Scientist: What is the target?

Colleague: A bacterial Appr-1-p processing domain-containing protein, possibly just one domain of it. The site is mostly helical, with acidic, basic and nonpolar patches.

Scientist: The target sequence is: MTTGGLLSARYVIHTVGPVWRGGEKGEPDILGSCYRNCLRLAAEKGLQSIAFPSIGTGAYGYPVEEAAPVALSAVATFLRKEKKAPGLVRFVLFNVETLRAYHEAIEVL

The starting antibody Fv is: VH: EVQLQQSGAELVRAGSSVKMSCKASGYTFTNSYMNWVKQRPGQGLEWIGYIDADDGETKYNEKFKGKTTLTVDKSSSTAYMQLRSLTSEDSAVYFCARMYKYTVYKRFLYWGQGTTLTVSS VL: DISMTQGTSSLSARLGDRVTISCRASQDIRRLLNWYQQKPDGTVSLLIYYTSRLRSGVPSRFSGSGSGTDYSLTISTLEQEDIATYFCQQSRNLPWTFGGGTKLEIK

In silico complex, binder last:
């Protein structure tokens, strides 16, 4: 974790999602751990909010339809179990396909 | 390669208890829920319950509450299911099945080979 | 509890046939519906989750569809290796429940 510098955020957390190899190489576990580790650091710093892109769904090829349910479940599980969790978790999504995948997954979360 | 190796077939007397095992390999054991599923001969499948392999939190199908105890040993990556007060209704094949912890779309992704339990009178 | 009904317990078809296996839920399950295959040797495998998503490695002749309470599994071109019993399973509400299974045979 580093400071946000010129950004409006206090900190920037650097994480790398898995390269997609079809879903049977542990990719969901690795992706879920990425979200959990970021949330743990935010909680340790006492941060009230955190914003995420859709980790791994860009150049690393993680399909948004598979990534969205993992991301949302990881966040929901952390918020349920961790007292010091941030009060606001935001996903910043730039295209309709990604937004649709997250909307679908959240409706049945 | 993910593998779930279940313990061997059991022949036991009515009224007794049995404990069967499911040893996991090829993945991080604590990142999953371990589920158990019952199949009576010539019949369908019934979900028994699951256990969080990290903290031991369980959820049971109410039908099996009181009959079943689920536990894990993290050091050996092994899940256990104990059945008590056995009757002929407990004669079945029992499967363990891995479910990813971090997904909204819950499913039984990897299955063990099954353990056959026969309860004699 | 949500009950799952597979209306056909046994189904015979010829190699190359298109086969459809139906599954109905007692209430809306929001497409949270999985399909499993149990081979004659007892081996159980996930085929499809969330109605229509093929598990990696499952042949493309398998497909799933449905919404609300009505769902189906389709095999576009039946092959010998598809001889199995097929179970639907809902993951909307605990306890998770299975359909009674549809045993598929070659005639």

How do they meet?

Colleague: The heavy chain (HC) lays CDR-H3 against the target's helices around G32, P69 and S73, while the light chain (LC) faces several glutamates and V108. Numbering is sequential along each chain. All structures and binding outcomes here are computed, not measured. Each mutant is compared with the reference, the best design so far.

Scientist: What does HC Y100T + LC L32F do?

Colleague: It is predicted to be strongly deleterious. HC Y100, in CDR-H3, originally hydrogen-bonds to the target's G23 backbone and rests against P28 and D29, while LC L32, in CDR-L1, touches V108. The mutant has no reliably modelled binding arrangement, and neither substitution can be blamed alone.

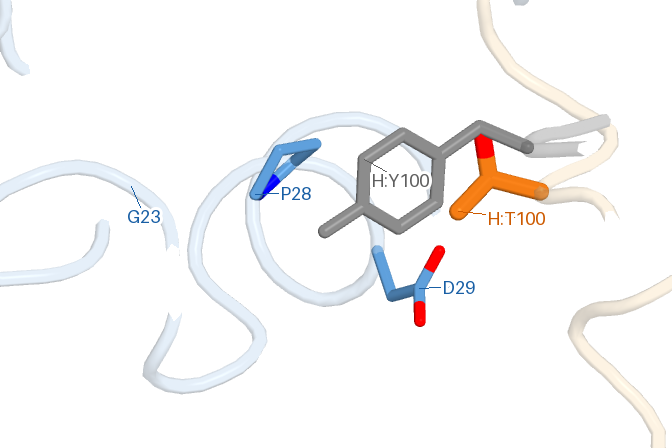
HC Y100T near target G23, P28 and D29, with the old side chain gray, the new one orange and target residues blue. Dashes in these pictures mark polar contacts in a single prediction; the text follows the consensus of the predictions, so the two can differ.

Scientist: And HC V104A, in CDR-H3?

Colleague: Predicted affinity rises, and this becomes the reference. Alanine keeps the backbone hydrogen bond to target P69 and the contacts with P69 and L109, giving up only V108. A smaller side chain may let the loop settle more comfortably against the helix.

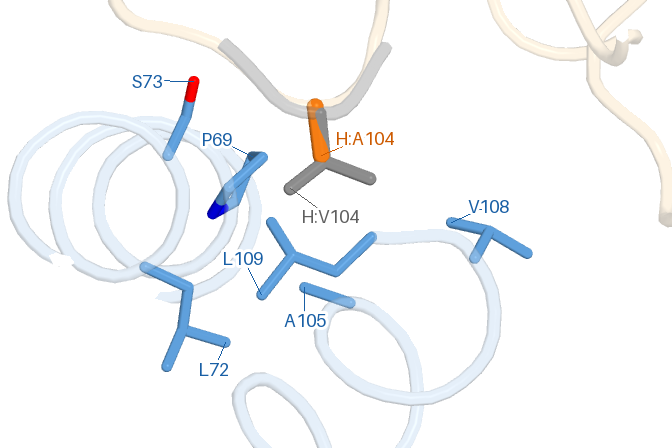
HC V104A with target P69, S73, V108 and L109.

Scientist: What about its neighbor, HC T103N?

Colleague: That is computed to be favorable and is carried forward. Both residues hydrogen-bond to target S73 through their backbone. Elsewhere, some contacts disappear, including the bond from HC Y100 to target G23, so the contacts leave this gain unexplained.

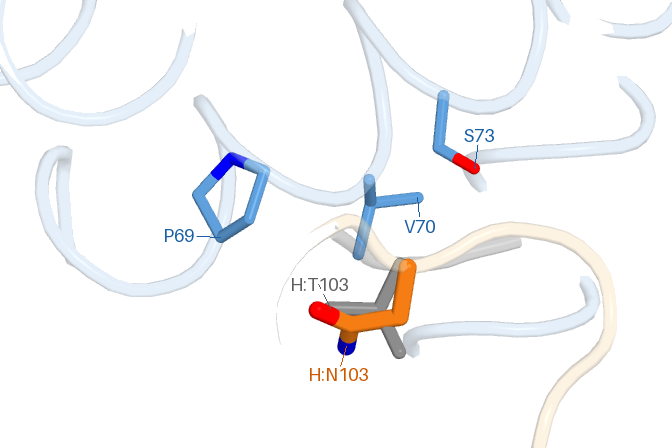
HC T103N with target P69, V70 and S73.

Scientist: How does HC Y100R fare?

Colleague: Predicted affinity falls. Arginine still touches target P28 and forms a salt bridge with D29, but LC R53 loses its bridge to target E66. Since HC R98 already pairs with D29 in the starting design, another positive charge may be a poor trade for the ring.

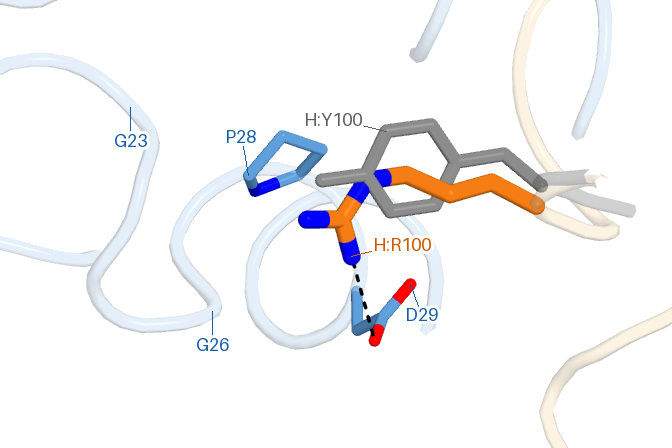
HC Y100R with target P28 and D29.

Scientist: And LC R30K, in CDR-L1?

Colleague: It is predicted to be neutral, so arginine stays. The salt bridge to target E107 goes, and lysine only grazes V108. Either that bridge contributes little, or a contact gained between LC Y49 and target E66 compensates.

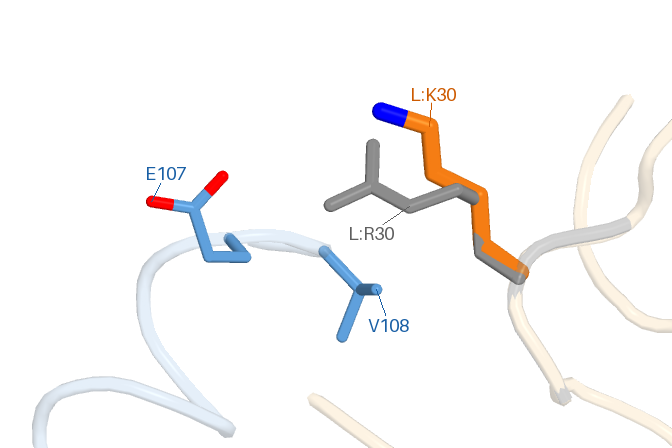
LC R30K with target E107 and V108.

Scientist: What happens with HC Y105D, in CDR-H3?

Colleague: Predicted affinity falls sharply. Tyrosine covers target P69, A105 and V108, whereas aspartate makes no lasting contact, and HC N103 loses its bond to S73. A carboxylate is probably ill suited to a nonpolar patch flanked by the target's E65 and E104.

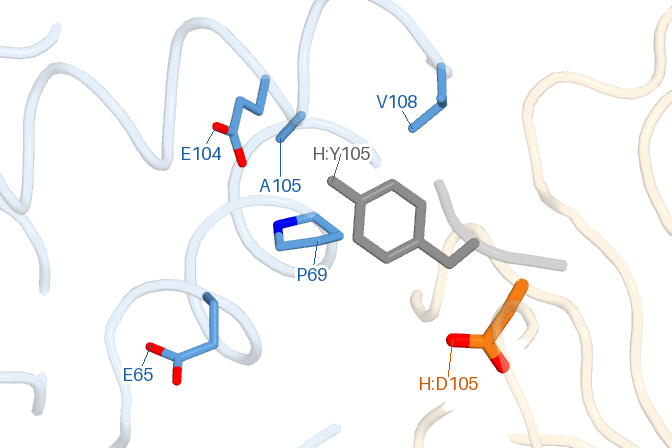
HC Y105D with target E65, P69, E104, A105 and V108.

Scientist: And HC Y102F, in the same loop?

Colleague: Predicted affinity is essentially unchanged, and the reference stands. Phenylalanine loses the hydrogen bond to target R36 but still lies against G32, A74 and T77. The ring appears to matter more than its hydroxyl.

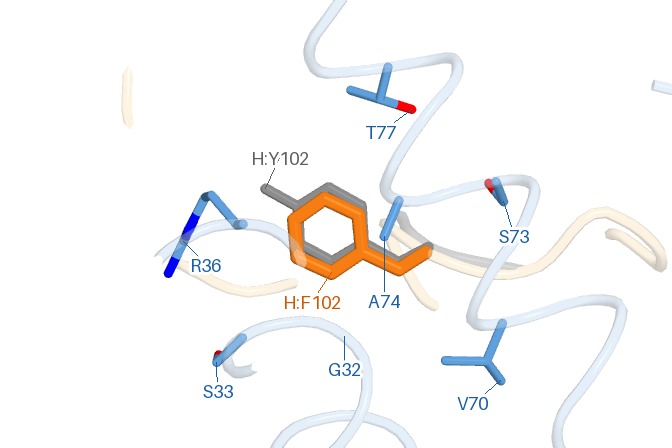
HC Y102F with target G32, R36, A74 and T77.

Scientist: What of HC D54L, in CDR-H2?

Colleague: This one is predicted to be neutral and is not kept. Neither side chain engages the target consistently, which probably explains why exchanging a charge for a hydrocarbon matters so little.

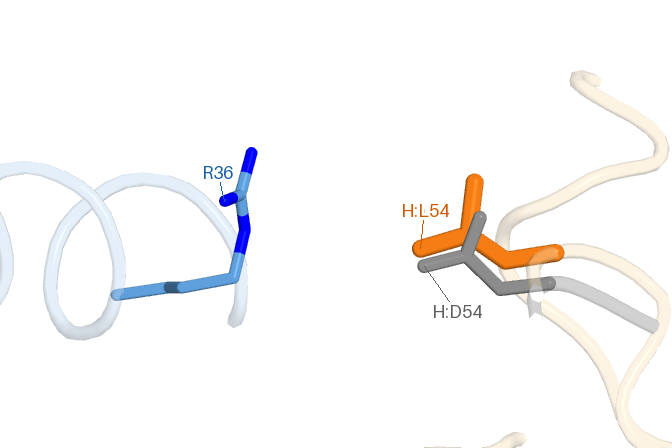
HC D54L near target R36.

Scientist: How about HC Y33F + R98N?

Colleague: The pair is computed to be unfavorable. In CDR-H1, Y33 only brushes target R80, while R98, at the base of CDR-H3, forms a salt bridge with D29. Neither replacement holds a contact, and HC D52, D55 and E57 lose their bridges to target R80 and K81. Losing these charge pairs plausibly explains the fall, though the two substitutions cannot be separated.

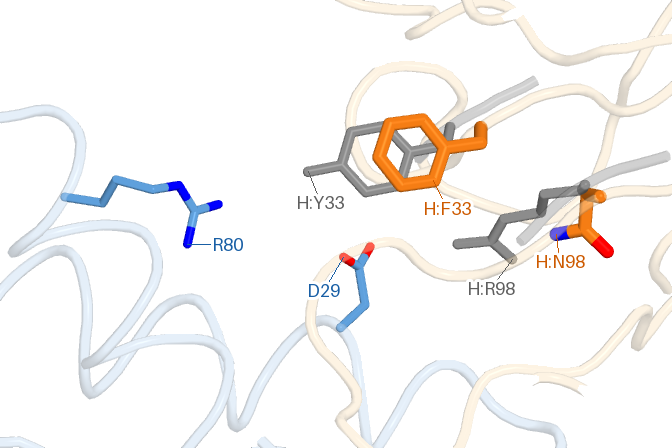
HC Y33F + R98N with target D29 and R80.

Scientist: What does HC A104Y do?

Colleague: It is predicted to be highly deleterious. Alanine sits against target P69 with a backbone hydrogen bond, but with tyrosine no dependable complex emerges. Together with alanine's advantage over valine, this suggests there is little room here.

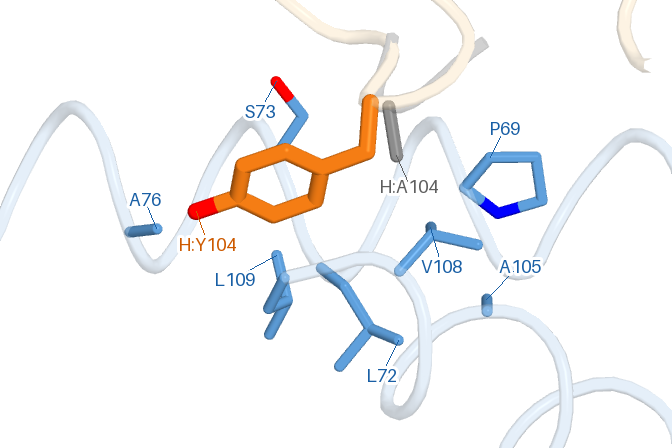
HC A104Y with target P69, L72, S73, V108 and L109.

Scientist: And LC Y49S, in the framework?

Colleague: Predicted affinity drops. Tyrosine hydrogen-bonds to target E66, and serine, although it also carries a hydroxyl, seems too short to reach. Contacts shift across the site too, with HC E57 losing its bridges to target R80 and K81.

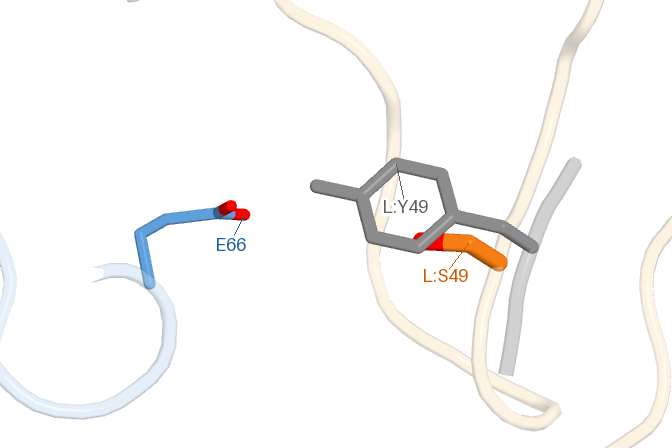
LC Y49S with target E66.

Scientist: What about HC Y102W?

Colleague: It is predicted to be beneficial and becomes the reference. Tryptophan gives up the hydrogen bond to target R36, keeps G32, A74 and T77, and also presses against S33, R36 and S73. As phenylalanine shows no predicted penalty for losing that bond, the gain likely comes from the broader ring spanning both helices.

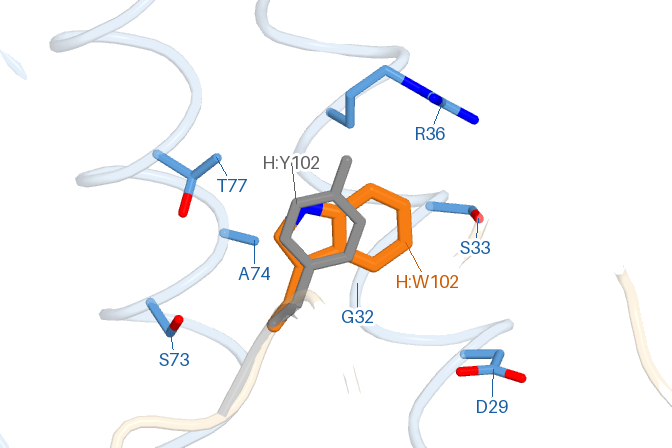
HC Y102W with target G32, S33, R36, S73, A74 and T77.

Scientist: And HC N31L + Y110L?

Colleague: Predicted affinity rises, and both substitutions are kept. In CDR-H1, N31 only skims target D29 and S33, whereas leucine settles against D29. In CDR-H3, Y110 hydrogen-bonds to target E24, and its replacement has no stable contact. Better packing at position 31 may outweigh the lost bond, but neither substitution is assessed alone.

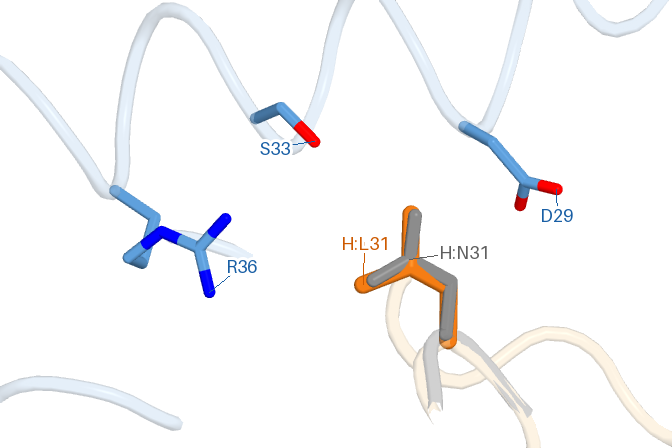
HC N31L with target D29, S33 and R36.

Scientist: How does LC L32H compare?

Colleague: It is computed to be very unfavorable. Histidine touches target V108 as leucine does, but nearby contacts vanish: HC A104 with L109, HC Y105 with A105, and the LC R30 bridge to E107. A rigid, polar ring may disturb this nonpolar corner.

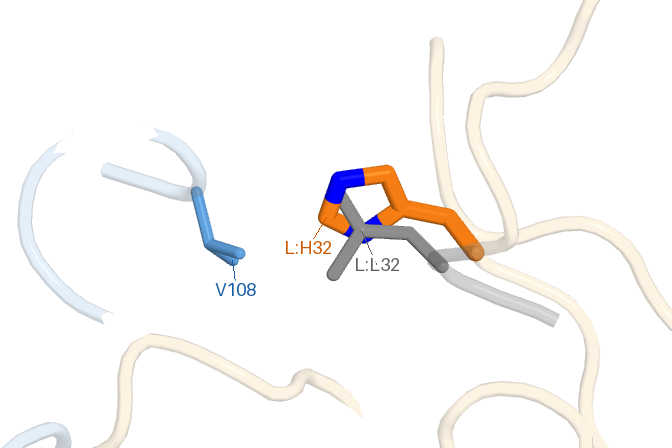
LC L32H with target V108.

Scientist: And HC Y105L?

Colleague: The substitution is predicted to be neutral, so tyrosine remains. Leucine retains target P69 while letting go of A105 and V108. Set beside aspartate, it suggests that this position needs hydrophobic character more than an aromatic ring.

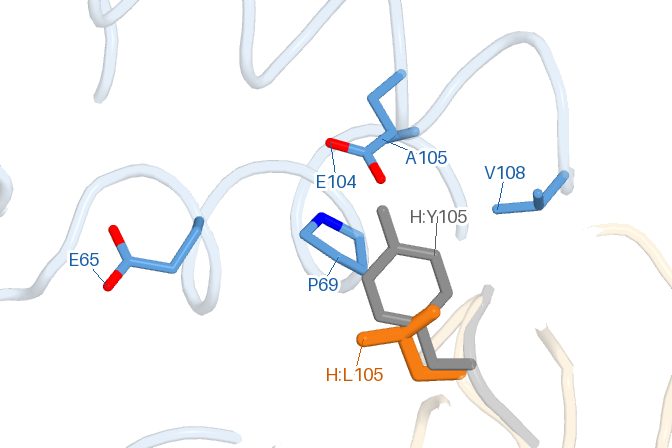
HC Y105L with target P69, A105 and V108.

Scientist: What does HC Y100F do?

Colleague: Predicted affinity falls. Tyrosine touches target P28 in this reference, and phenylalanine adds D29 and V70, so the contacts do not account for the decline. The hydroxyl seems to matter, even though its original bond to G23 is already absent.

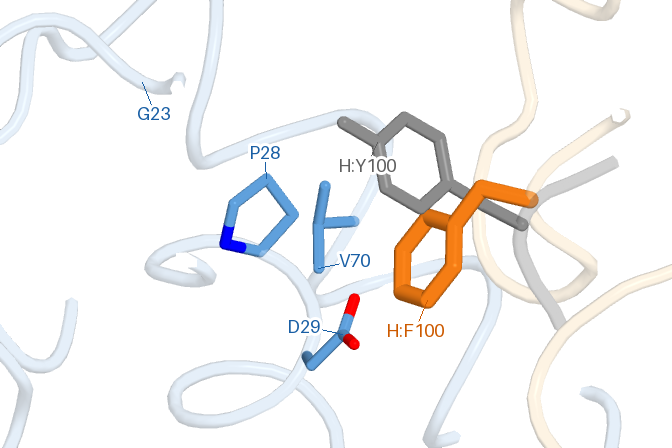
HC Y100F with target G23, P28, D29 and V70.

Scientist: Which design is best overall?

Colleague: The one carrying HC N31L + Y102W + T103N + V104A + Y110L, with LC unchanged. Its predicted affinity is far above the starting design's, and its interface is modelled with confidence.

Its sequence is: VH: EVQLQQSGAELVRAGSSVKMSCKASGYTFTLSYMNWVKQRPGQGLEWIGYIDADDGETKYNEKFKGKTTLTVDKSSSTAYMQLRSLTSEDSAVYFCARMYKWNAYKRFLLWGQGTTLTVSS VL: DISMTQGTSSLSARLGDRVTISCRASQDIRRLLNWYQQKPDGTVSLLIYYTSRLRSGVPSRFSGSGSGTDYSLTISTLEQEDIATYFCQQSRNLPWTFGGGTKLEIK

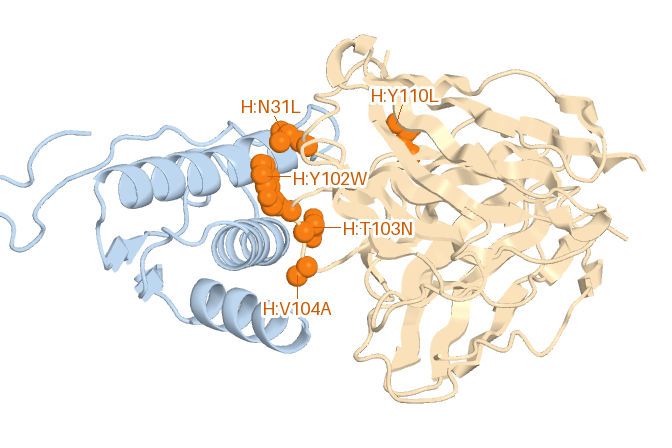
The whole final complex, with the target pale blue, the binder pale orange and side chains that differ from the start as orange spheres.

Scientist: So what does this target want from a binder?

Colleague: The predictions favor a CDR-H3 that fits closely against the helices. That means a broad tryptophan at HC 102, a small alanine at HC 104, and a hydrophobic side chain at HC 105, with backbone hydrogen bonds to target S73 and P69. They prefer asparagine at HC 103 and tyrosine at HC 100, for less clear reasons, and support leucines at HC 31 and 110 as a pair. On the other chain, they favor leucine at LC 32 against target V108 and tyrosine at LC 49 reaching E66.

Around that core, the modelled interface matches charges: HC D52, D55 and E57 face the target's R80 and K81, HC R98 meets D29, and LC R53 and R55 meet E66 and E24. HC 54 and LC 30 look more tolerant. The predictions argue against bulk at HC 104, negative charge at HC 105, histidine at LC 32, a short side chain at LC 49, and replacing HC Y100, even when the replacement offers a salt bridge or extra contacts.